The target is a STAS/SEC14 domain-containing protein from Chondromyces, possibly a single domain of it: MFLIKVDRIRALVLCTLWGRIELDEMRRFDTEFGDALTCLQGRNIRINADFRGLKPVAPQIAEILRRRQEHALDCGATKIAEVADSEVLSLQLTRIARESGADRITRRFPTDLAARVWLLDDQA

The starting binder is a nanobody (VHH) of 114 residues: QVQLQESGGGLVQAGGSLRLSCAASGSISSLDGMGWYRQAPGKQREFVAISLGGYTNYAGSVKGRFTISRDNAKNTVYLQMNSLEPEDTAVYYCNVDQWIDNYWGQGTQVTVSA

Here is the predicted structure of the unmutated complex.
């Protein structure tokens, strides 16, 4: 399952993925997330991805995440916060972020508050 | 459901000061974000300051000149703006950030004359 919310005023993309996500649902996520990035292209894009309750993903789904992380970088994303509660999924996400190059702007948090504080911190 | 009431804007000469207030009604937690954004004509709305979970942060352009403060008993956030410059001229918007849900005030005009 997934949910995407775009905050056009602050250039934030908030997405939540949970459960056992299948390829057909992930293709719908892929389209919607890609549209959100394109809509915000050139802005200081910050992304919150809440993965709490998401089961480990199949390689085809991991490839969609990798590609969209590359797309986010190309559109000008500066911060990606990942909220995760699974060690196995966290290892997958770390590998995906390294493969996309998004690891340099990605941080993982156990709670949504910690992620929100980091994402909204405009201080370098 | 959150409703916001801003006050304190106006016209001031460069080097002057203003204090903005924003009273929030409805269900607000001390863990919710309360902050200020601003928008000059023809520009995108930009971050100014936030108070979130006891944490505070400022845009680099206002750090040292502006101070955000919060009274949780009154659900009110304040922005003390000192050493104002003409480039601070904008409509200032109060924001309440309840994570997925996000509320904005109507805005208050701040004009800084040279």
């Amino acid at each position: 399952m997934f949910l995407i919310k775009v905050d056009r005023i602050r250039a934030l993309v908030l997405c939540t993925l949970w459960g056992r996500i299948e390829l057909d649902e992930m293709r719908r996520f892929d389209t919607e997330f890609g549209d959100a990035l394109t809509c915000l292209q050139g802005r200081n894009i910050r992304i919150n991805a809440d993965f709490r309750g998401l089961k480990p993903v199949a390689p085809q789904i991991a490839e969609i995440l990798r590609r969209r992380q590359e797309h986010a970088l190309d559109c000008g994303a500066t911060k990606i916060a990942e909220v995760a509660d699974s060690e196995v999924l966290s290892l997958q996400l770390t590998r995906i972020a390294r493969e996309s190059g998004a690891d340099r702007i990605t941080r993982r948090f156990p709670t949504d508050l910690a992620a929100r504080v980091w994402l909204l911190d405009d201080q370098a | 459901q959150v409703q916001l009431q801003e006050s304190g804007g106006g016209l001031v000469q460069a080097g002057g000061s203003l204090r903005l207030s924003c009273a929030a009604s409805g269900s607000i937690s001390s863990l919710d974000g309360m902050g200020w954004y601003r928008q000059a004509p023809g520009k995108q709305r930009e971050f100014v300051a936030i108070s979130l979970g006891g944490y505070t942060n400022y845009a680099g352009s206002v750090k040292g000149r502006f101070t955000i403060s919060r009274d949780n008993a009154k659900n009110t956030v304040y922005l003390q703006m000192n050493s104002l410059e003409p480039e601070d001229t904008a409509v200032y918007y109060c924001n309440v950030d309840q994570w997925i849900d996000n509320y904005w005030g109507q805005g208050t005009q701040v004009t800084v004359s040279a």

Numbering is sequential along each chain and follows no antibody scheme. The site on the target includes a helix bearing L113, R116, V117 and L120, followed by an acidic loop with D121 and D122. It extends to strand residues K5, D7, L14 and N48 and loop residues I9, R10 and R43.

In the starting design, the binder's CDR2 lies against the helix and acidic loop, its CDR3 reaches target K5, D7, R10, N48 and R116, and its framework meets target I9, R10 and R43. All structures and binding changes here are computational predictions, and none is confirmed by experiment.

## Round 1: position 102

The substitution is N to G at position 102 in CDR3, where the asparagine hydrogen-bonds to target D7. Predicted binding is reduced, and the starting design stays. The variant has no reliably modelled placement, so its contacts are unknown. One possibility is that glycine makes the loop too flexible.

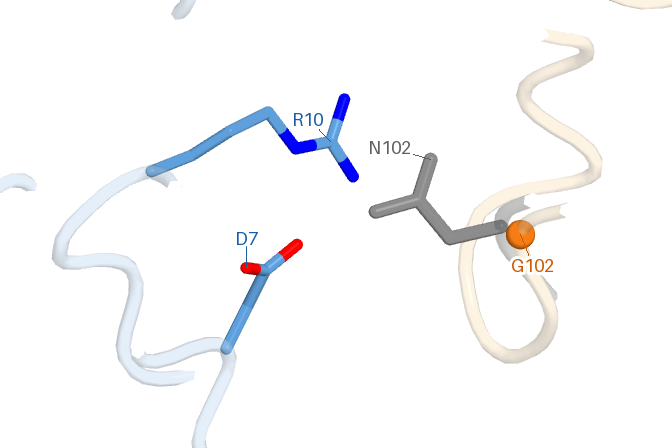
N to G at binder position 102, with the old side chain in gray, the new residue in orange, and target D7 and R10 in blue. Only one of the repeated predictions is pictured each time, with dashes for its possible hydrogen bonds; some don't hold up in repeat predictions, and the text doesn't count them.

## Round 2: positions 55, 57, 98 and 101

This round combines Y to W at position 55, N to R at position 57, Q to K at position 98 and D to S at position 101. Binder Y55 rests on target V117 and, like N57, hydrogen-bonds to target D121. Binder Q98 grazes target R116, and binder D101 forms a salt bridge with target K5.

The variant comes out behind the starting design in the prediction, with no dependable structure for the complex. Added positive charge may suit the target's basic residues poorly, but no single substitution can be blamed.

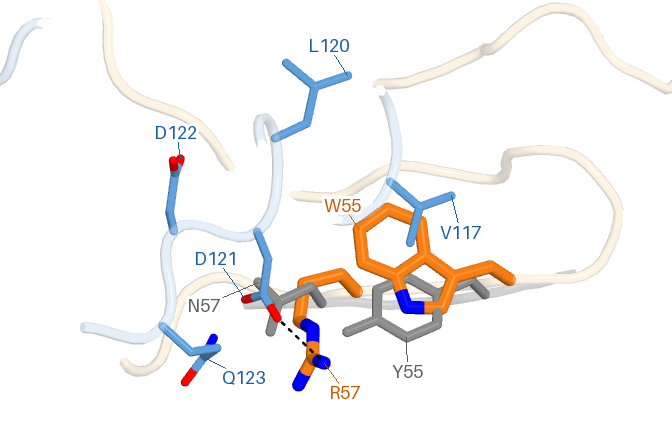
N to R at position 57 and Y to W at position 55, near target V117, L120, D121 and D122.

## Round 3: positions 31, 56, 57 and 102

The substitutions are L to S at position 31, T to I at position 56, N to E at position 57 and N to E at position 102. Binder L31 only brushes target R116, and binder T56 has no consistent partner. The asparagines hydrogen-bond to target D121 and D7, respectively.

Predicted affinity decreases sharply, and the set is dropped. The binding geometry is uncertain, though each new glutamate replaces the partner of a target aspartate, which makes repulsion plausible.

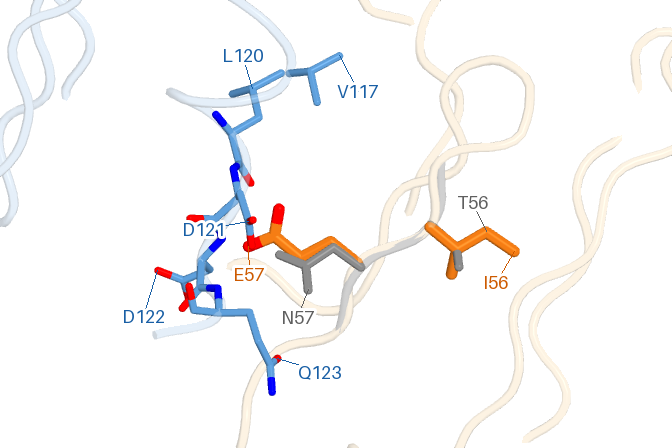
N to E at position 57 and T to I at position 56, laid onto the earlier design's pose, with target V117, L120, D121 and D122.

## Round 4: position 98

Q to R at position 98 changes a CDR3 residue at the edge of target R116. The variant is expected to be a much weaker binder than the starting design, which is retained. No trustworthy contacts emerge, but the new arginine may be repelled by the target's arginine.

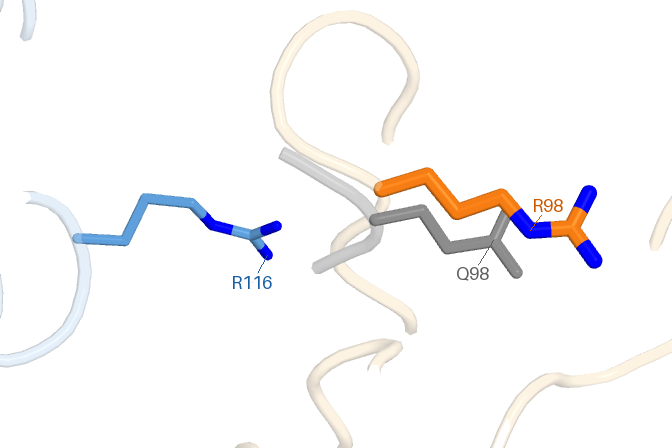
Q to R at position 98, with target R116.

## Round 5: positions 50, 52, 57 and 99

This round makes I to L at position 50, L to V at position 52, N to L at position 57 and W to I at position 99. In CDR2, I50 skims target L120, L52 lies against target L113, R116 and V117, and N57 hydrogen-bonds to target D121. In CDR3, W99 rests on target N48 and R116.

Predicted binding is greatly improved, and this becomes the best design so far. Binder L50 still only skims target L120, V52 contacts target L113, L57 lies against target L120 and D121, and I99 touches target R116. Hydrogen bonds appear from binder Y37 to target R10 and, through the backbone, from binder G60 to target D122, while binder F47 leaves D122. CDR2 may fit the helix's nonpolar face better, but this round cannot separate the contributions.

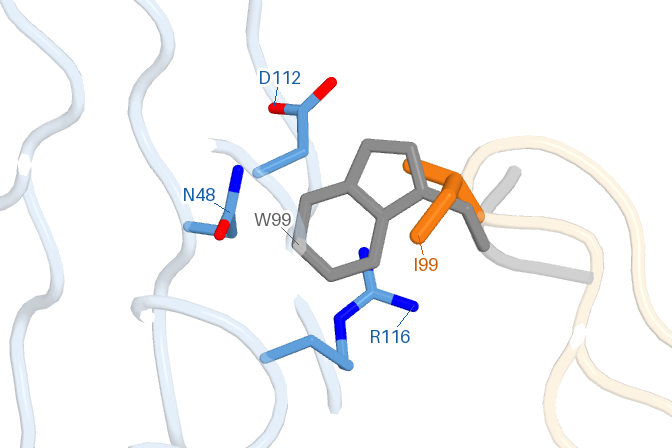
W to I at position 99, with target N48, D112 and R116.

## Round 6: position 99

I to W at position 99 restores the original residue where isoleucine leans on target R116. Predicted affinity increases, and the tryptophan is carried forward.

Its ring contacts target L14, N48, R116 and L119. Binder I100 also reaches target L14, although binder D97 loses a salt bridge with target R116. The broad indole probably covers this surface more fully than isoleucine can. This suggests that the gain in round 5 comes from the CDR2 substitutions as a group.

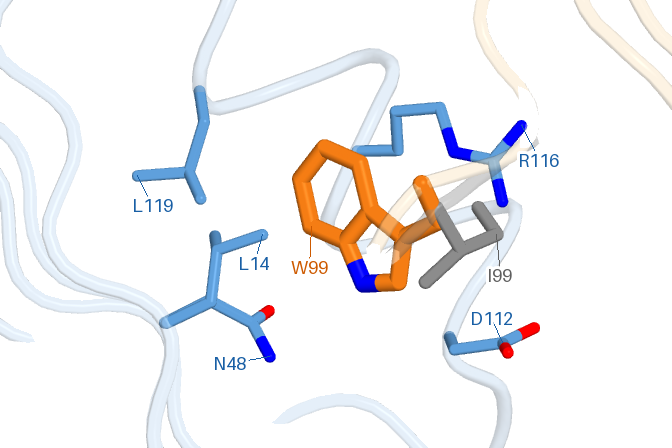
I to W at position 99, with target L14, N48, R116 and L119.

## Round 7: position 50

L to K at position 50 replaces a leucine in slight contact with target L120. It is predicted to weaken binding greatly, so the leucine stays. The complex cannot be modelled with confidence. A positive charge may be costly near nonpolar L120 and basic R10 of the target.

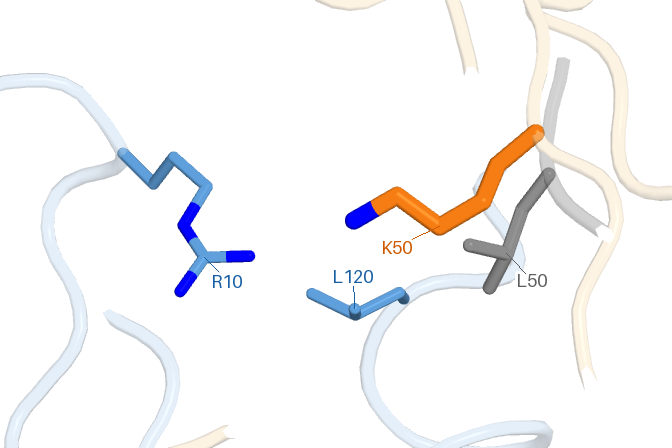
L to K at position 50, with target R10 and L120.

## Round 8: position 33

G to E at position 33 adds a side chain in CDR1, where glycine hardly reaches target R116. The variant comes out far behind the best design so far in the prediction and is set aside.

The glutamate nevertheless forms salt bridges with target R10 and R116. Elsewhere, binder D97 gains a salt bridge with target K5 but sits near the like charge of target D7. Binder Q44 loses its hydrogen bond to target R43, and binder W99 loses target L119. These shifts, with the cost of stripping water from a carboxylate, may outweigh the new charge pairs.

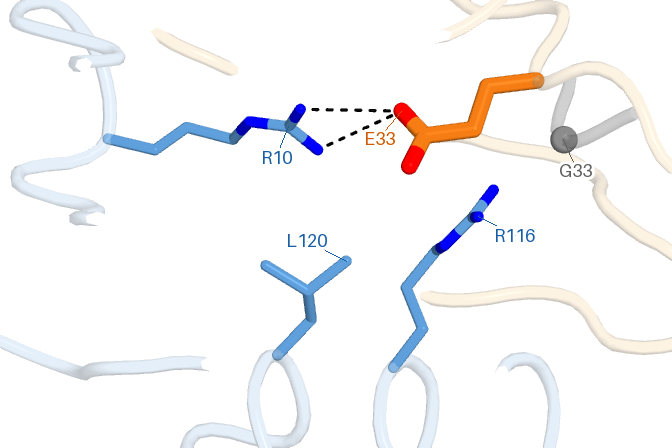
G to E at position 33, with target R10, R116 and L120.

## Round 9: position 102

N to E at position 102, now made alone, replaces the hydrogen-bond partner of target D7. Predicted binding is strongly reduced, and the asparagine is kept. Although no clear binding arrangement emerges, repulsion between glutamate and target D7 is a likely cause.

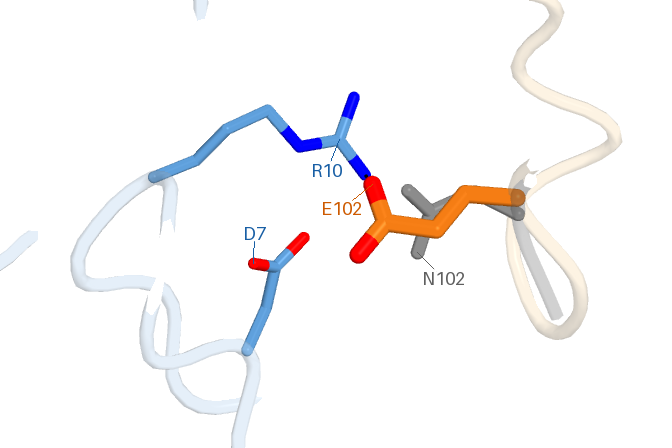
N to E at position 102, with target D7 and R10.

## Round 10: position 102

N to S at position 102 shortens the side chain that bonds to target D7. Predicted binding is essentially unchanged, and the best design so far keeps its asparagine.

Serine makes only glancing contact with target D7 and R10. Binder L57 gains target V117, while binder I100 loses target L14. The hydrogen bond thus seems dispensable if a small, neutral polar side chain remains.

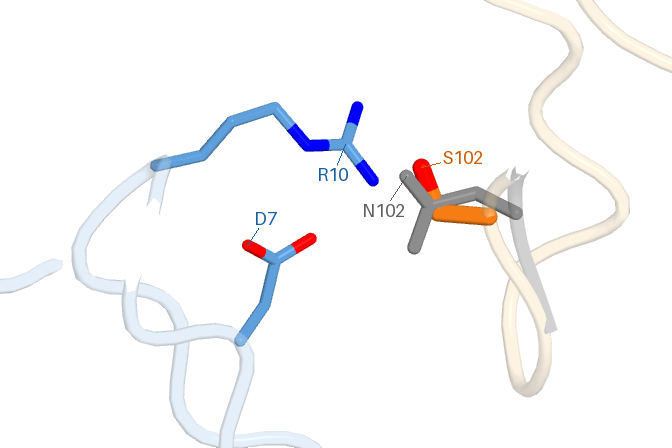
N to S at position 102, with target D7 and R10.

## Round 11: positions 53, 55, 57 and 99

The substitutions are G to L at position 53, Y to I at position 55, L to H at position 57 and W to Y at position 99. Binder G53 grazes target L113, Y55 covers target L113 and V117, L57 meets target L120 and D121, and W99 spans target L14, N48, R116 and L119.

This is expected to be a far weaker binder and is not kept. Its placement is unresolved. Several packing residues change together, so lost nonpolar contact is plausible but cannot be traced to one position.

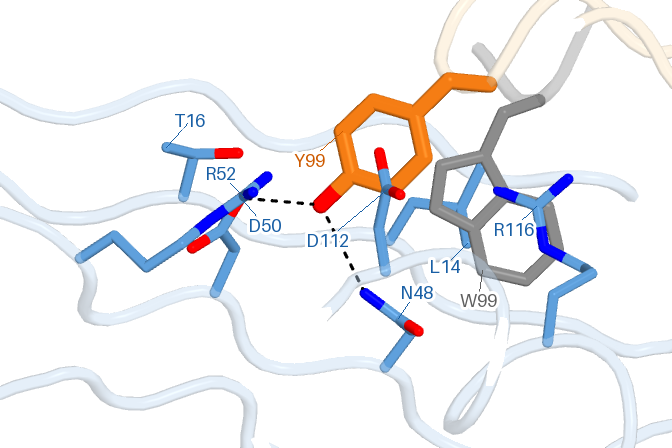
W to Y at position 99, with target residues including L14, N48, D50 and R116.

## Round 12: position 97

D to F at position 97 replaces the CDR3 aspartate that forms a salt bridge with target R10. Predicted affinity decreases steeply, and the aspartate stays. The model offers no firm contacts, but phenylalanine cannot pair with a charge and may be too bulky here.

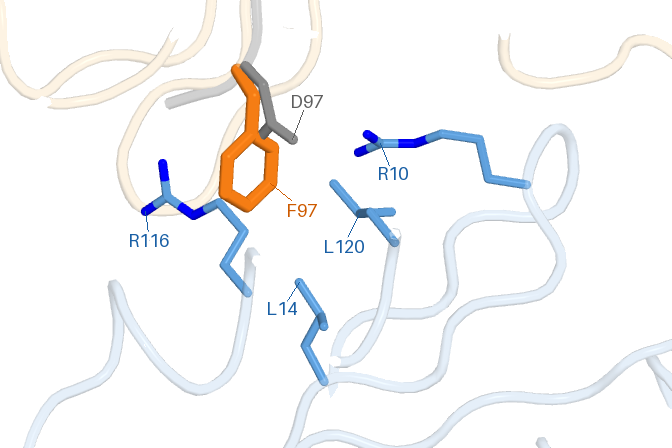
D to F at position 97, laid onto the earlier design's pose, with target R10, L14, R116 and L120.

## Round 13: position 58

Y to F at position 58 removes the hydroxyl from a CDR2 residue in marginal contact with target D122. The prediction puts the variant about level with the best design so far, which keeps its tyrosine. Phenylalanine is just as peripheral, suggesting that the hydroxyl contributes little.

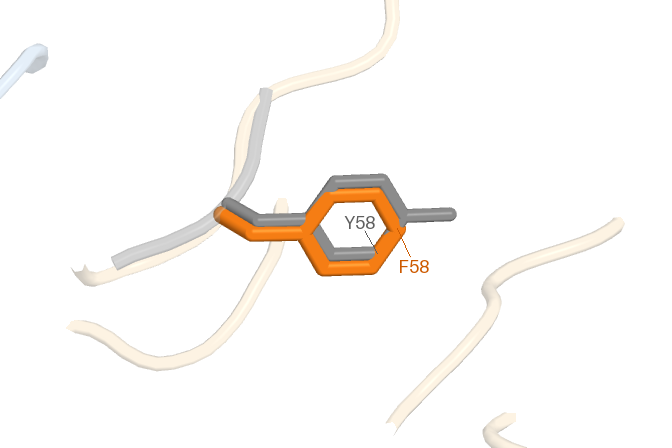
Y to F at position 58, with no target residue near enough to be drawn.

## Round 14: position 97

D to E at position 97 lengthens the salt-bridge partner of target R10 by one methylene. Predicted binding is much reduced, so the aspartate again remains. The variant has no well-defined place on the target. Together with round 12, this suggests that the position needs a short acid, since charge alone is not enough.

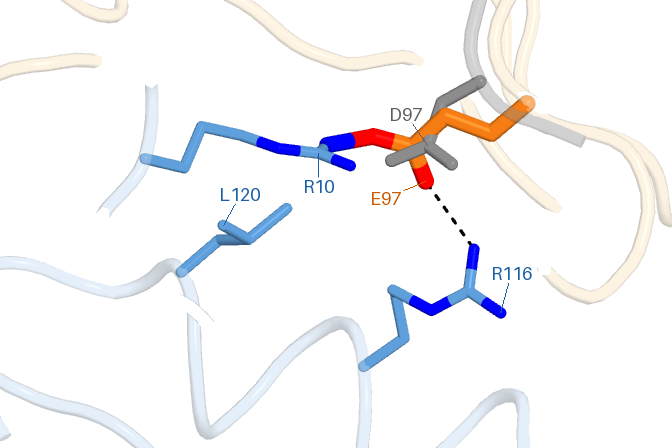
D to E at position 97, with target R10, R116 and L120.

## Round 15: position 53

G to W at position 53 puts a large ring where the binder only brushes target L113. It is predicted to weaken binding and is not carried forward.

The ring does settle against target L113, while binder W99 loses target L119. These contacts do not clearly explain the result. The CDR2 turn may prefer glycine's backbone freedom.

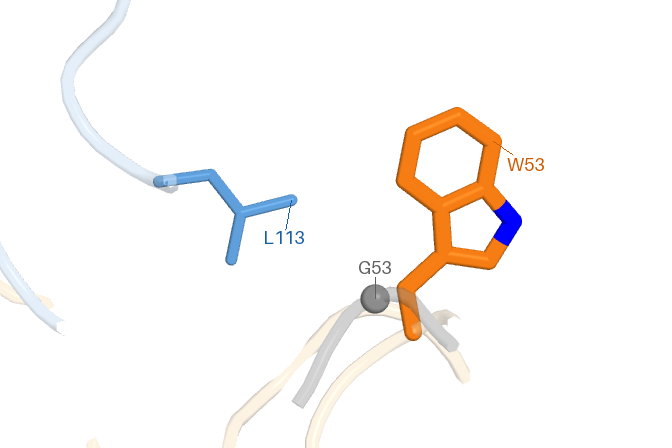
G to W at position 53, with target L113.

## Round 16: position 33

G to I at position 33 adds a branched side chain where glycine scarcely meets target R116. The variant comes out ahead in the prediction and becomes the best design so far.

Isoleucine lies against target L113 and R116. Binder L50 now rests on target L120, D97 regains its salt bridge with target R116, and W99 reaches target D112. In exchange, binder Y55, L57 and W99 lose target L113, L120 and L14, respectively. Isoleucine probably fills a gap beside the helix without the charge that glutamate brings in round 8.

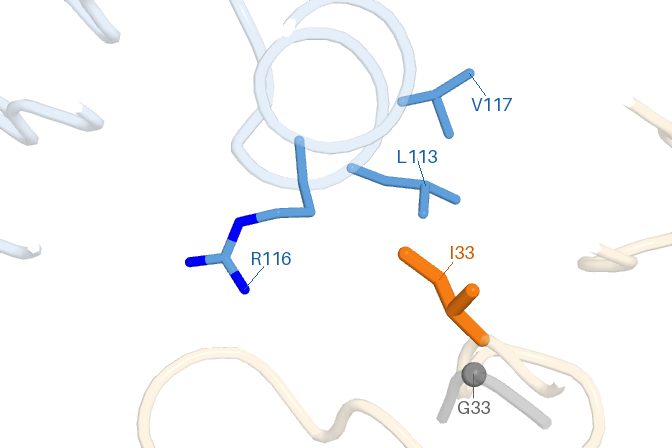
G to I at position 33, with target L113, R116 and V117.

## Round 17: position 102

N to Q at position 102 extends the amide that hydrogen-bonds to target D7. Predicted affinity decreases, and the asparagine stays. Glutamine bonds to target R10 instead. Since serine also gives up the D7 bond without a predicted penalty, the extra length is the likelier problem.

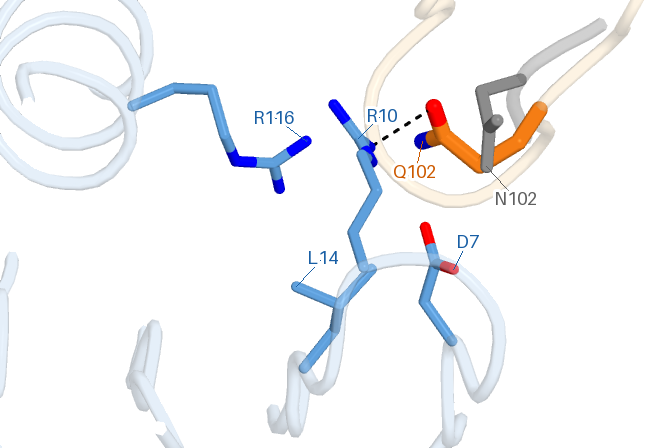
N to Q at position 102, with target D7, R10, L14 and R116.

## Round 18: positions 33, 50, 52 and 102

This round combines I to G at position 33, L to I at position 50, V to F at position 52 and N to D at position 102. Binder I33 contacts target L113 and R116, L50 meets target L120, V52 meets target L113, and N102 bonds to target D7.

The combination is predicted to weaken binding greatly and is discarded. It yields no reliable interface. Removing the isoleucine, crowding the helix and placing an acid beside target D7 could each contribute.

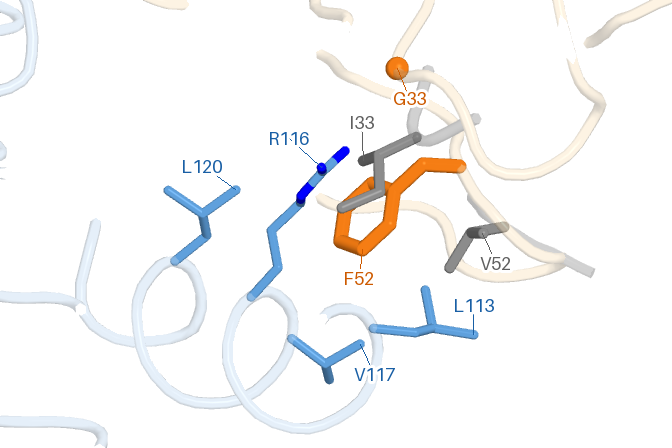
V to F at position 52 and I to G at position 33, with target L113, R116, V117 and L120.

## The overall best design

The best design overall is the one from round 16: QVQLQESGGGLVQAGGSLRLSCAASGSISSLDIMGWYRQAPGKQREFVALSVGGYTLYAGSVKGRFTISRDNAKNTVYLQMNSLEPEDTAVYYCNVDQWIDNYWGQGTQVTVSA

It carries G to I at position 33, I to L at position 50, L to V at position 52 and N to L at position 57. Its interface is modelled with confidence, and it is expected to be a much stronger binder than the starting design.

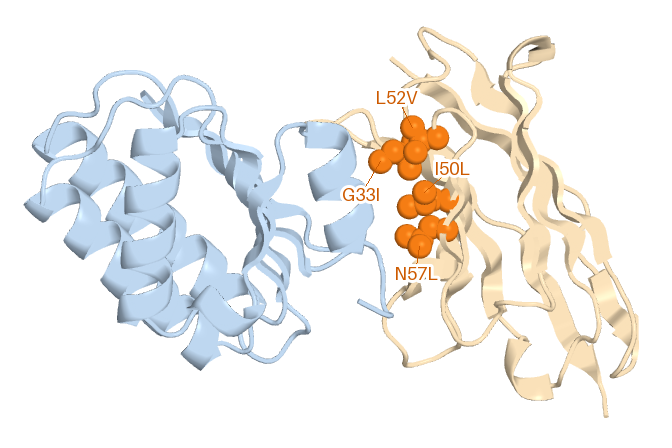
The whole final complex, with the target in pale blue, the binder in pale orange and the side chains that differ from the start as orange spheres.

## What this target wants

Along the target helix, the predictions favor medium-sized aliphatic side chains: binder I33 against target L113 and R116, V52 against target L113, and L50 against target L120. Binder Y55 and L57 continue this surface to target V117 and D121. The benefit of I33 is seen alone, whereas L50, V52 and L57 are supported as a set.

In CDR3, the predictions favor tryptophan at position 99 over target N48 and R116, aspartate at position 97 paired with target R10 and R116, and a small neutral polar residue, N or S, at position 102 near target D7. Binder I100 and D101 hold target K5, and framework Y37, Q44, R45 and W104 engage target I9, R10 and R43, although none of these binder residues is tested alone.

The predictions argue against glutamate at position 33, lysine at 50, tryptophan at 53, arginine at 98, larger residues at 97, and glycine, glutamate or glutamine at 102. They favor close nonpolar packing around precisely sized polar residues, and a new salt bridge or contact does not by itself mean stronger predicted binding.